The target is the tail terminator protein of Mapvirus.

Target sequence: MKTLLFPRPKLLARTFLKEQLPAFGADMPVEHRNPDPLPERWVRLDTESGPQTLGTLDVFITAYIYNKRDSSQAEEDSGLVRSLMHDAPGVAIPYPGGPADFPWVVRSRHISGPSDLGDEDLPGASMYRVITQWTLHYLKEIST

Its binding site combines strands and neighbouring loops with a short stretch of helix. The design facing it is a 76-residue minibinder.

Starting binder sequence: MRKRLEGNKEAIKKVIKLLEKAIKEDPILKDFLQEVKDYLEEALDEGEDVEVYINEKGNINIAKDEEVFYLYGVKL

In silico complex, binder last:
């Protein structure tokens, strides 16, 4: 019986965006929680794993793109994140604990967004939501 | 930057043949590769427009509608 481990989806998506965003002038924090104190712009990530087949894992990646004061910047940043997440297949991601320069995403599907939703917990900030489905290559095989 | 490989229909047929080889060679990823092959065969049957391209790293990708696939293990 083969047991397969997968890259941690949230860490993988964070690594990907931190690698890609600076080239577009959009270097900003990418975290799984809102930073404290809040910066001017940031991305919060959530993930929900779906079906797993042998060798692949489907996952929904939700990105929340914030700007503390500038709604136009939040909208622009959200379009960039949508495009980067959609185009992730075949792009090498330096995932910690895996081979350097490996393309972990084998499929993407745009699900939703950018959607202008706001955040009840941060009423003064602008927030857009982007949802992308990724399919991940396995990290390693474990035999017991 | 994307570069379209060839005429769409002929590129899809070539990729299907490469997928058939890759499916035989990868017992772990074969189900994923088969799903991609079935997707392309359906697109051919329906005459749908599918983009086949090489990304910046030399990897073969396909794009249709709101989906992108990286053809893991497939080489020209």
């Amino acid at each position: 019986m083969k047991t397969l481990l997968f890259p941690r989806p949230k860490l993988l998506a964070r690594t990907f965006l931190k690698e890609q965003l600076p080239a577009f002038g959009a270097d900003m924090p990418v975290e799984h929680r809102n930073p404290d104190p809040l910066p001017e712009r940031w991305v919060r990530l959530d993930t929900e794993s779906g079906p797993q087949t042998l060798g692949t894992l489907d996952v929904f990646i939700t990105a929340y793109i914030y700007n503390k004061r500038d709604s136009s910047q939040a909208e622009e940043d959200s379009g960039l994140v949508r495009s980067l997440m959609h185009d992730a297949p075949g792009v090498a991601i330096p995932y910690p604990g895996g081979p350097a320069d490996f393309p972990w995403v084998v499929r993407s599907r745009h699900i939703s967004g950018p959607s202008d939703l706001g955040d009840e917990d941060l009423p003064g900030a602008s927030m857009y939501r982007v949802i992308t489905q990724w399919t991940l290559h396995y990290l390693k095989e474990i035999s017991t | 930057m994307r570069k379209r490989l060839e005429g769409n229909k002929e590129a899809i047929k070539k990729v299907i043949k490469l997928l058939e080889k890759a499916i035989k060679e990868d017992p772990i990823l074969k189900d994923f590769l088969q799903e991609v092959k079935d997707y392309l065969e359906e697109a051919l049957d329906e005459g749908e427009d599918v983009e086949v391209y090489i990304n910046e790293k030399g990897n073969i990708n396909i794009a249709k509608d709101e989906e992108v696939f990286y053809l893991y293990g497939v080489k020209l």

All structures and effects described here come from computation, with none measured in the laboratory.

In the starting model, binder residues 66 to 70, mostly in the third strand, form backbone hydrogen bonds with target Val106, Ser108 and His110. The binder's second helix and the loop before it rest against target Gly55, Thr56, Val106, His137 and Tyr138. Each candidate makes changes to the binder's parent sequence, meaning the best design so far, and is compared with it.

What happens with Glu66Asp, just before the third strand, and Tyr70Phe, within it?

Prediction: The modelled interaction is about as strong as before, and the parent sequence stays. Asp66 loses a salt bridge to target Arg82 but keeps the backbone bond to His110 and adds one to His86. Phe70 covers the same target residues as tyrosine, Pro89, Gly90, Pro103 and Val106, suggesting that the hydroxyl contributes little.

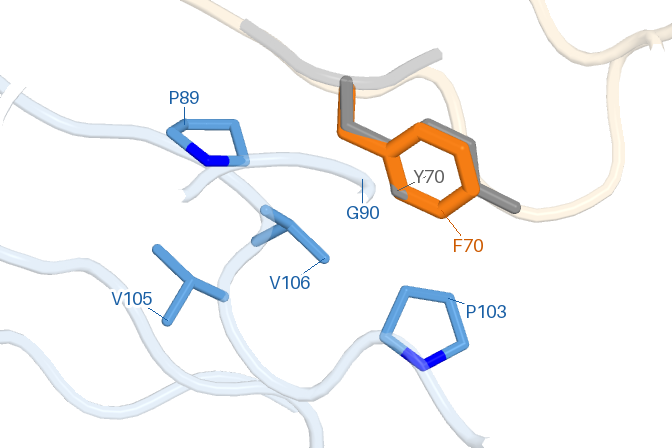
Tyr70Phe near target Pro89, Gly90 and Pro103, with the old side chain gray, the new one orange and target residues blue. Dashes in these pictures mark polar contacts in a single prediction; the text follows the consensus of the predictions, so the two can differ.

How does the binder fare with Phe32Ile in the second helix and Asn61Val in the second strand?

Prediction: It is a poorer predicted binder. Ile32 still touches target Thr56 but lacks the ring's contact with Val106, while Val61 cannot replace asparagine's hydrogen bond to the backbone of target Pro89. Either loss could matter, and neither change is kept.

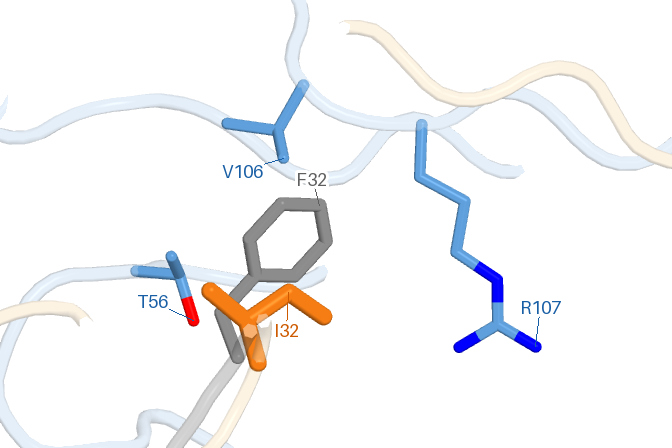
Phe32Ile beside target Thr56, Val106 and Arg107.

What follows from Ile28Ser, in the loop before the second helix, together with Phe32Leu?

Prediction: The modelled interaction gets much weaker, so the candidate is dropped. In the parent sequence, Ile28 lies against target Tyr138, and Phe32 against target Thr56 and Val106. Shrinking both may remove useful nonpolar surface, but the candidate cannot be placed reliably on the target, leaving its contacts unknown.

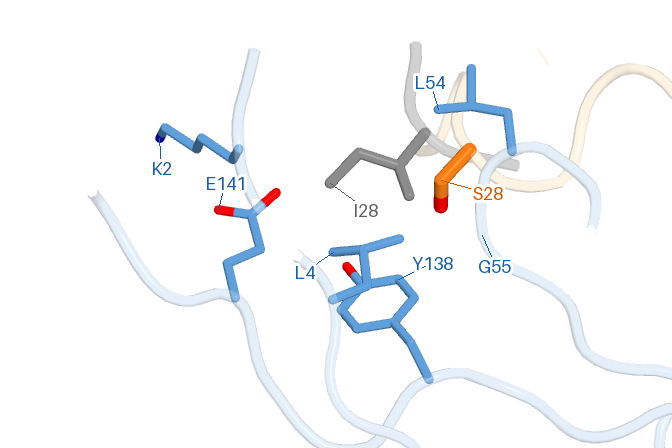
Ile28Ser with target Lys2, Leu54, Gly55 and Tyr138.

What does Phe32His do by itself?

Prediction: The predicted effect is negative, and Phe32 stays. Histidine still meets target Thr56 and Val106, although binder Leu29 loses touch with target His137. A reasonable inference is that this patch prefers the larger, less polar phenyl ring.

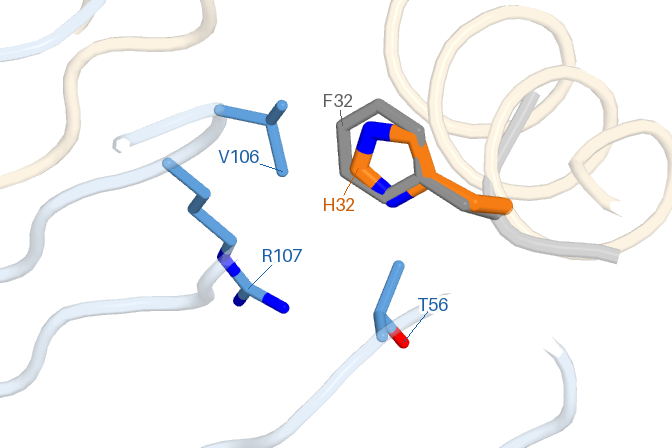
Phe32His next to target Thr56, Val106 and Arg107.

How do Glu35Gln in the second helix and Phe69Arg in the third strand affect the design?

Prediction: It becomes a far poorer predicted binder, and both changes are discarded. The original residues engage target Arg107, Glu35 through a salt bridge and Phe69 through packing. Removing an acid and adding a positive charge there could cause repulsion, though the candidate's position is too uncertain to confirm this.

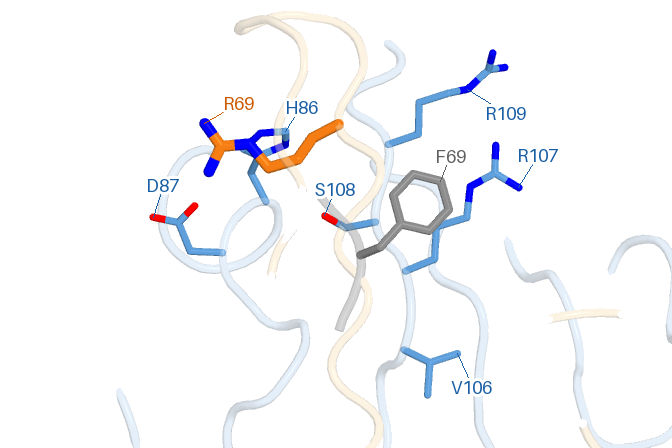
Phe69Arg, overlaid on the pose of the parent sequence, with target Val106, Arg107 and Arg109.

What is the effect of Glu67Val and Tyr70Lys, both in the third strand?

Prediction: The modelled interaction weakens, leaving the parent sequence in place. Val67 touches target Arg107 and Arg109 but cannot form glutamate's salt bridge to Arg107. Lys70 gains a hydrogen bond to the backbone of target Pro89 while giving up the ring's packing against Pro103 and Val106. Binder Asn59 and Asn61 also lose their bonds to the target, so several causes are plausible.

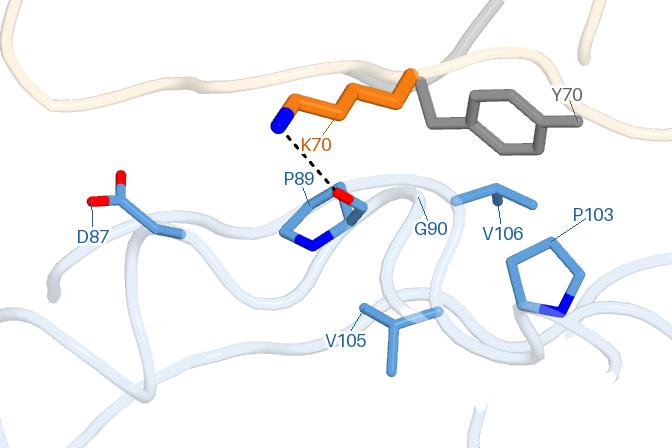
Tyr70Lys among target Pro89, Gly90, Pro103 and Val106.

What if Leu29Ile, in the second helix, accompanies Glu66Arg?

Prediction: The predicted effect is neutral, and neither change is adopted. Ile29 touches target His137 but no longer Gly55 or Tyr138. Arg66 exchanges the salt bridge to target Arg82 for additional hydrogen bonds to His86 and His110, and sits near the like charge of Arg109. The gains and losses may offset each other.

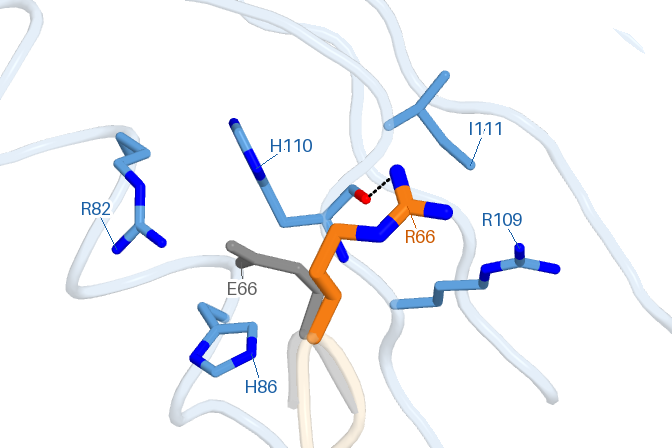
Glu66Arg with target Arg82, His86, Arg109 and His110.

How does a candidate with Ala63Lys, in the second strand, and Glu67Asp compare?

Prediction: The modelled interaction gets stronger, and both changes enter the parent sequence. Where alanine has no lasting contact, Lys63 forms a salt bridge with target Asp87. The shorter Asp67 pairs with target Arg109 as well as Arg107, and binder Ile28 picks up contact with target Lys2. Better charge matching is a likely reason, although the share due to each change is unknown.

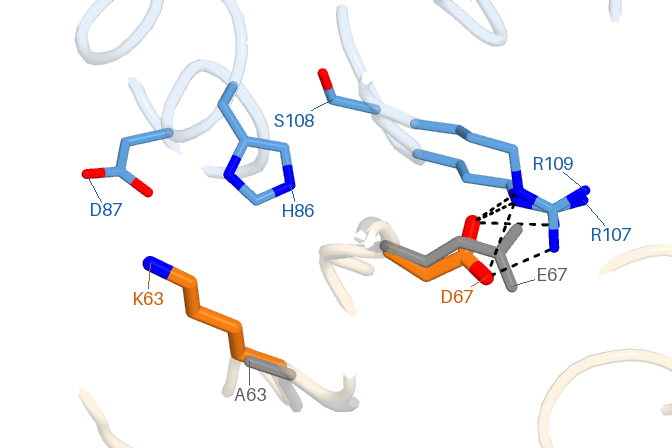
Glu67Asp and Ala63Lys facing target Asp87, Arg107 and Arg109.

What comes of Leu29Glu alone?

Prediction: This is a poorer predicted binder and is set aside. Glu29 hydrogen-bonds to target His137 but gives up leucine's packing against Gly55 and Tyr138. Binder Glu35 also loses its salt bridge to target Arg107. The new polar bond apparently does not repay these losses.

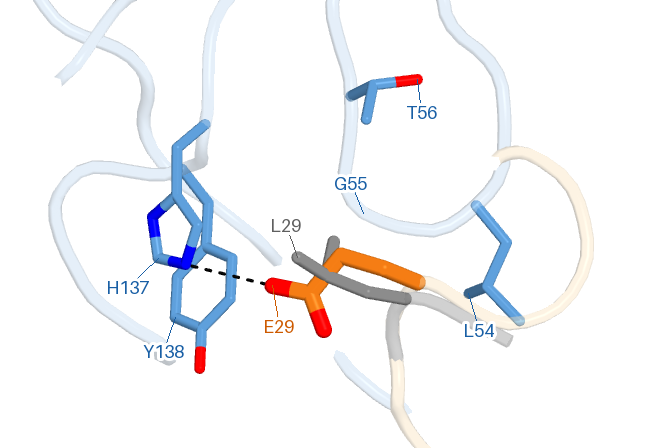
Leu29Glu near target Gly55, His137 and Tyr138.

How does the design respond to Ile28Thr with Leu29Phe?

Prediction: The predicted effect is negative, so the parent sequence stands. Thr28 keeps contact with target Tyr138 but loses Lys2. Phe29 spreads across target Gly55, Thr56, Val106 and His137 while leaving Tyr138. Touching more residues is no guarantee of improvement: the rigid ring may fit less well, or the smaller, more polar threonine may be responsible.

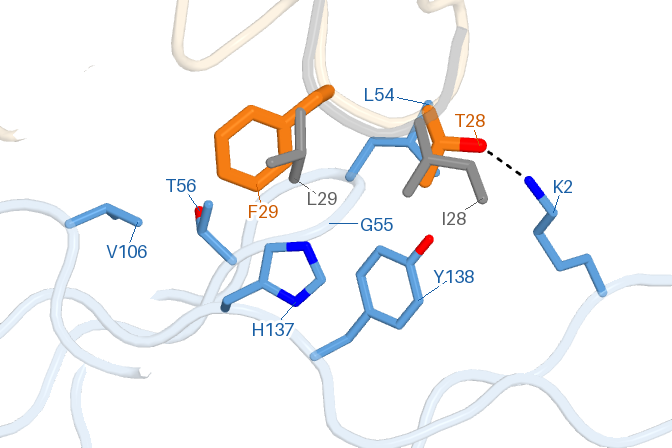
Leu29Phe and Ile28Thr with target Lys2, Gly55, His137 and Tyr138.

What does the single change Phe69Gln bring?

Prediction: The modelled interaction becomes much weaker, and Phe69 is retained. Gln69 still lies against target Arg107 and even hydrogen-bonds to it. However, the salt bridges from binder Asp67 to target Arg107 and from binder Lys63 to target Asp87 disappear. The flat ring may support the arginine and the surrounding charge pairs in a way that flexible glutamine cannot.

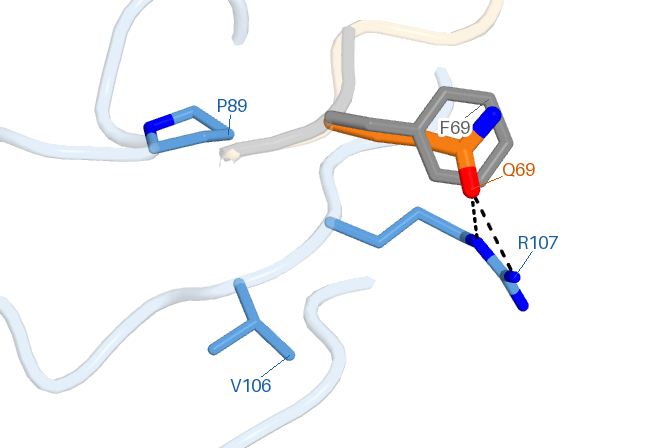
Phe69Gln beside target Pro89, Val106 and Arg107.

What results from Lys57Asn, in a binder loop, plus Tyr70Ile?

Prediction: The predicted effect is strongly negative, and neither is carried forward. Asn57 lacks lysine's salt bridge to target Asp101. Ile70 preserves the backbone bond to target Val106 but no longer reaches Pro103, and binder Glu35 loses its pairing with target Arg107. The cost of removing the charge cannot be separated from that of removing the ring.

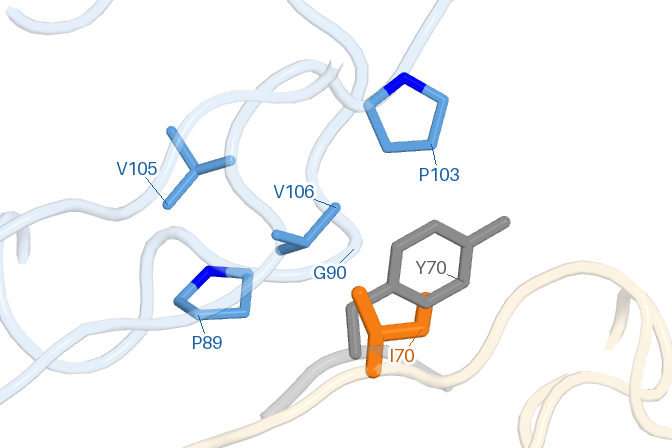
Tyr70Ile with target Pro89, Gly90, Pro103 and Val106.

How does Leu29Met fare on its own?

Prediction: It gives a better predicted binder, which becomes the parent sequence. Met29 keeps leucine's contacts with target Gly55 and Tyr138 and adds Thr56 and His137. Binder Asn55 also regains a hydrogen bond to the backbone of target Gly90. A long, flexible, nonpolar side chain seems able to follow this surface without leaving target Tyr138.

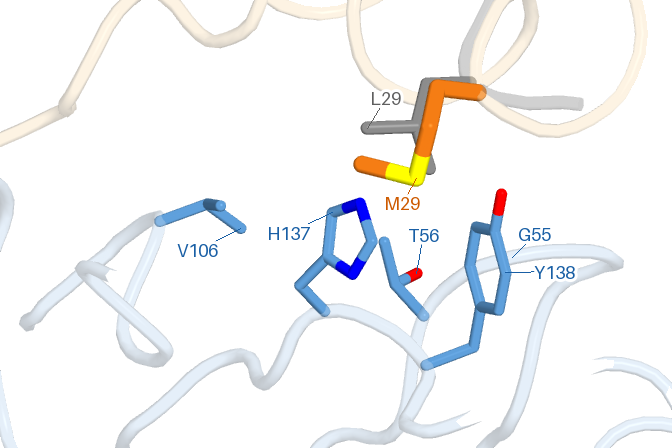
Leu29Met among target Gly55, Thr56, His137 and Tyr138.

What happens when Met29His is combined with Lys57Tyr?

Prediction: The modelled interaction weakens greatly, and the candidate is rejected. His29 retains target His137 and Tyr138 but loses Gly55 and Thr56, while binder Ile28 parts from target Lys2. Lys57, now only grazing target Asp101, gives way to a tyrosine resting on target Val91 and Ala92. Losing methionine's coverage is one plausible cause, but the tyrosine may contribute too.

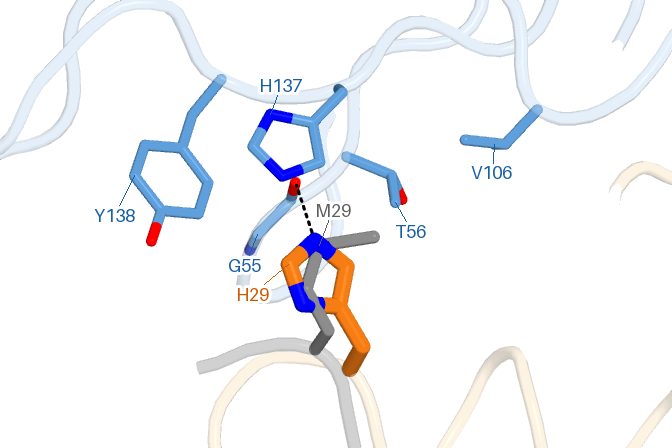
Met29His near target Gly55, Thr56, His137 and Tyr138.

What is the outcome of Leu18Ala, in the first helix, with Glu66Asp?

Prediction: The predicted effect is positive, and both changes join the parent sequence. Position 18 has no persistent target contact before or after. Asp66 meets target His86 and His110 just as Glu66 does by this stage. Binder Phe32 gains target Thr135, but binder Arg2, Asn55 and Asn59 lose polar contacts. These shifts do not clearly explain the gain, and Glu66Asp makes no evident difference in its earlier pairing with Tyr70Phe.

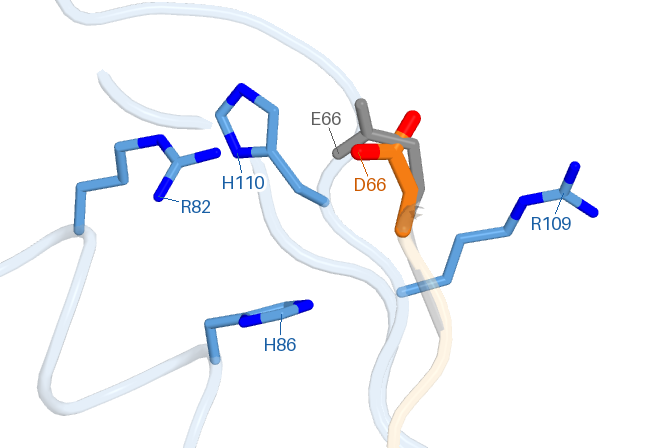
Glu66Asp beside target Arg82, His86, Arg109 and His110.

How do Phe32Trp and Phe69Glu act together?

Prediction: They yield a much poorer predicted binder and are not kept. The bulkier Trp32 touches target Thr56 and Val106 but loses Thr135. Glu69 forms a salt bridge to target Arg107, while binder Asp67 loses its own. This echoes Phe69Gln and suggests that a polar partner for the arginine cannot replace the ring, although tryptophan may share the blame.

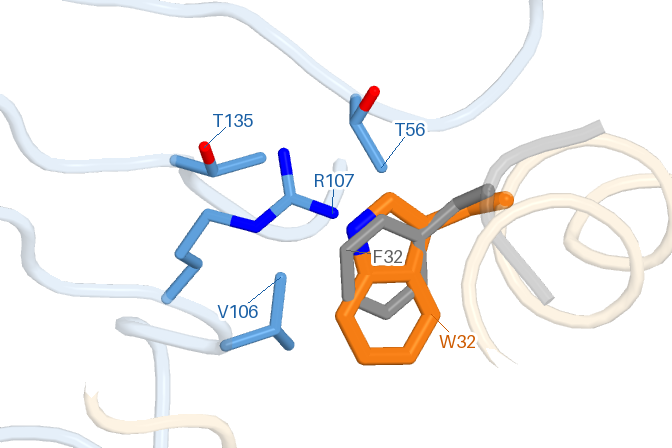
Phe32Trp with target Thr56, Val106 and Thr135.

What if Asp31Gln, in the second helix, is paired with Tyr70Phe?

Prediction: Predicted binding is essentially unchanged, and the parent sequence remains. Either residue at position 31 rests against target Thr53, so that contact seems not to need a charge. Phe70 preserves the packing against target Pro89, Gly90 and Pro103, and binder Tyr72 gains target His137 without apparent benefit.

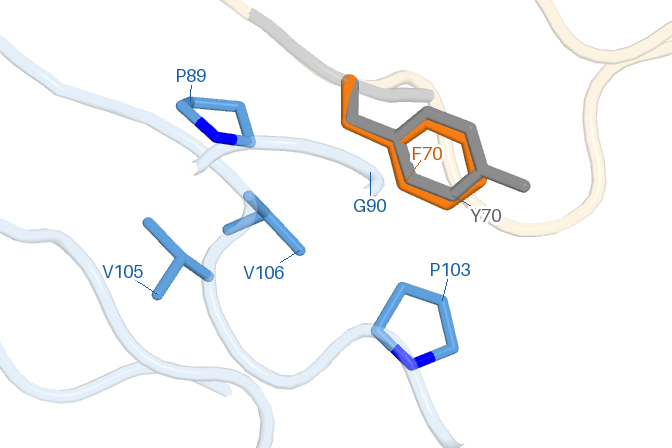
Tyr70Phe next to target Pro89, Gly90, Pro103 and Val106.

What does Glu6Pro, in a loop near the binder's amino terminus, do alongside Tyr70Phe?

Prediction: The modelled interaction holds level, and neither change is taken up. Neither residue at position 6 steadily touches the target, and Phe70 reproduces tyrosine's contacts. Once more, the hydroxyl appears dispensable.

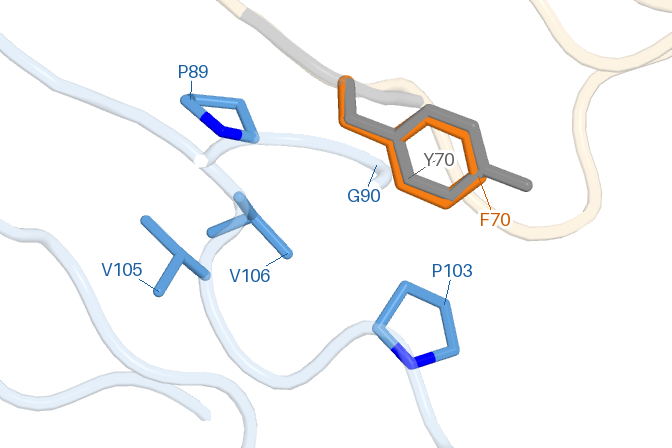
Tyr70Phe with target Pro89, Pro103, Val105 and Val106.

The best design overall carries Leu18Ala, Leu29Met, Ala63Lys, Glu66Asp and Glu67Asp. It is a far better predicted binder than the starting design, and its interface is modelled with confidence.

Final binder sequence: MRKRLEGNKEAIKKVIKALEKAIKEDPIMKDFLQEVKDYLEEALDEGEDVEVYINEKGNINIKKDDDVFYLYGVKL

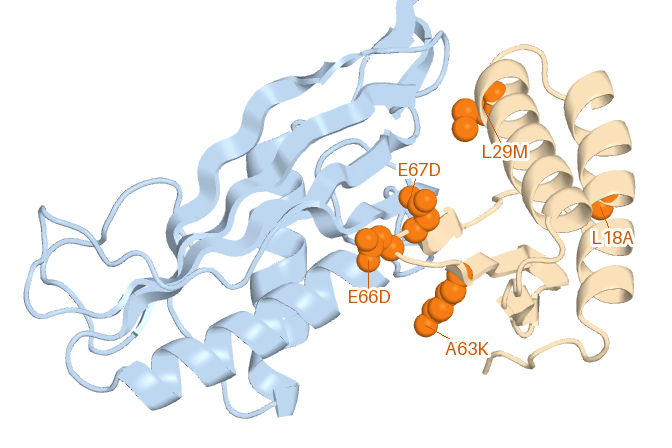
The whole final complex, with the target pale blue, the binder pale orange and side chains that differ from the start as orange spheres.

Against this target, the predictions favor a binder strand whose backbone pairs with target Val106, Ser108 and His110. Along it, binder Val68 rests on target His86 and Pro89, Phe69 supplies a ring against target Arg107, and tyrosine or phenylalanine at position 70 covers target Pro89, Gly90 and Pro103. Nearby, binder Asn61 bonds to the backbone of target Pro89. Complementary charges, favored as a pair, place binder Lys63 opposite target Asp87 and binder Asp67 by target Arg107 and Arg109. Position 66 is more tolerant, perhaps because its backbone does much of the bonding.

In and beside the second helix, the predictions favor nonpolar side chains of suitable shape: Ile28 against target Tyr138, flexible Met29 across target Gly55, Thr56, His137 and Tyr138, and Phe32 on target Thr56, Val106 and Thr135. Single changes argue most directly against glutamate at 29, histidine at 32 and especially glutamine at 69. Paired changes suggest also avoiding charged residues at 69, nonaromatic residues at 70, small polar residues at 28 and other replacements for Phe32. In these models, a new hydrogen bond or salt bridge is generally a poor exchange for a well-fitted nonpolar side chain.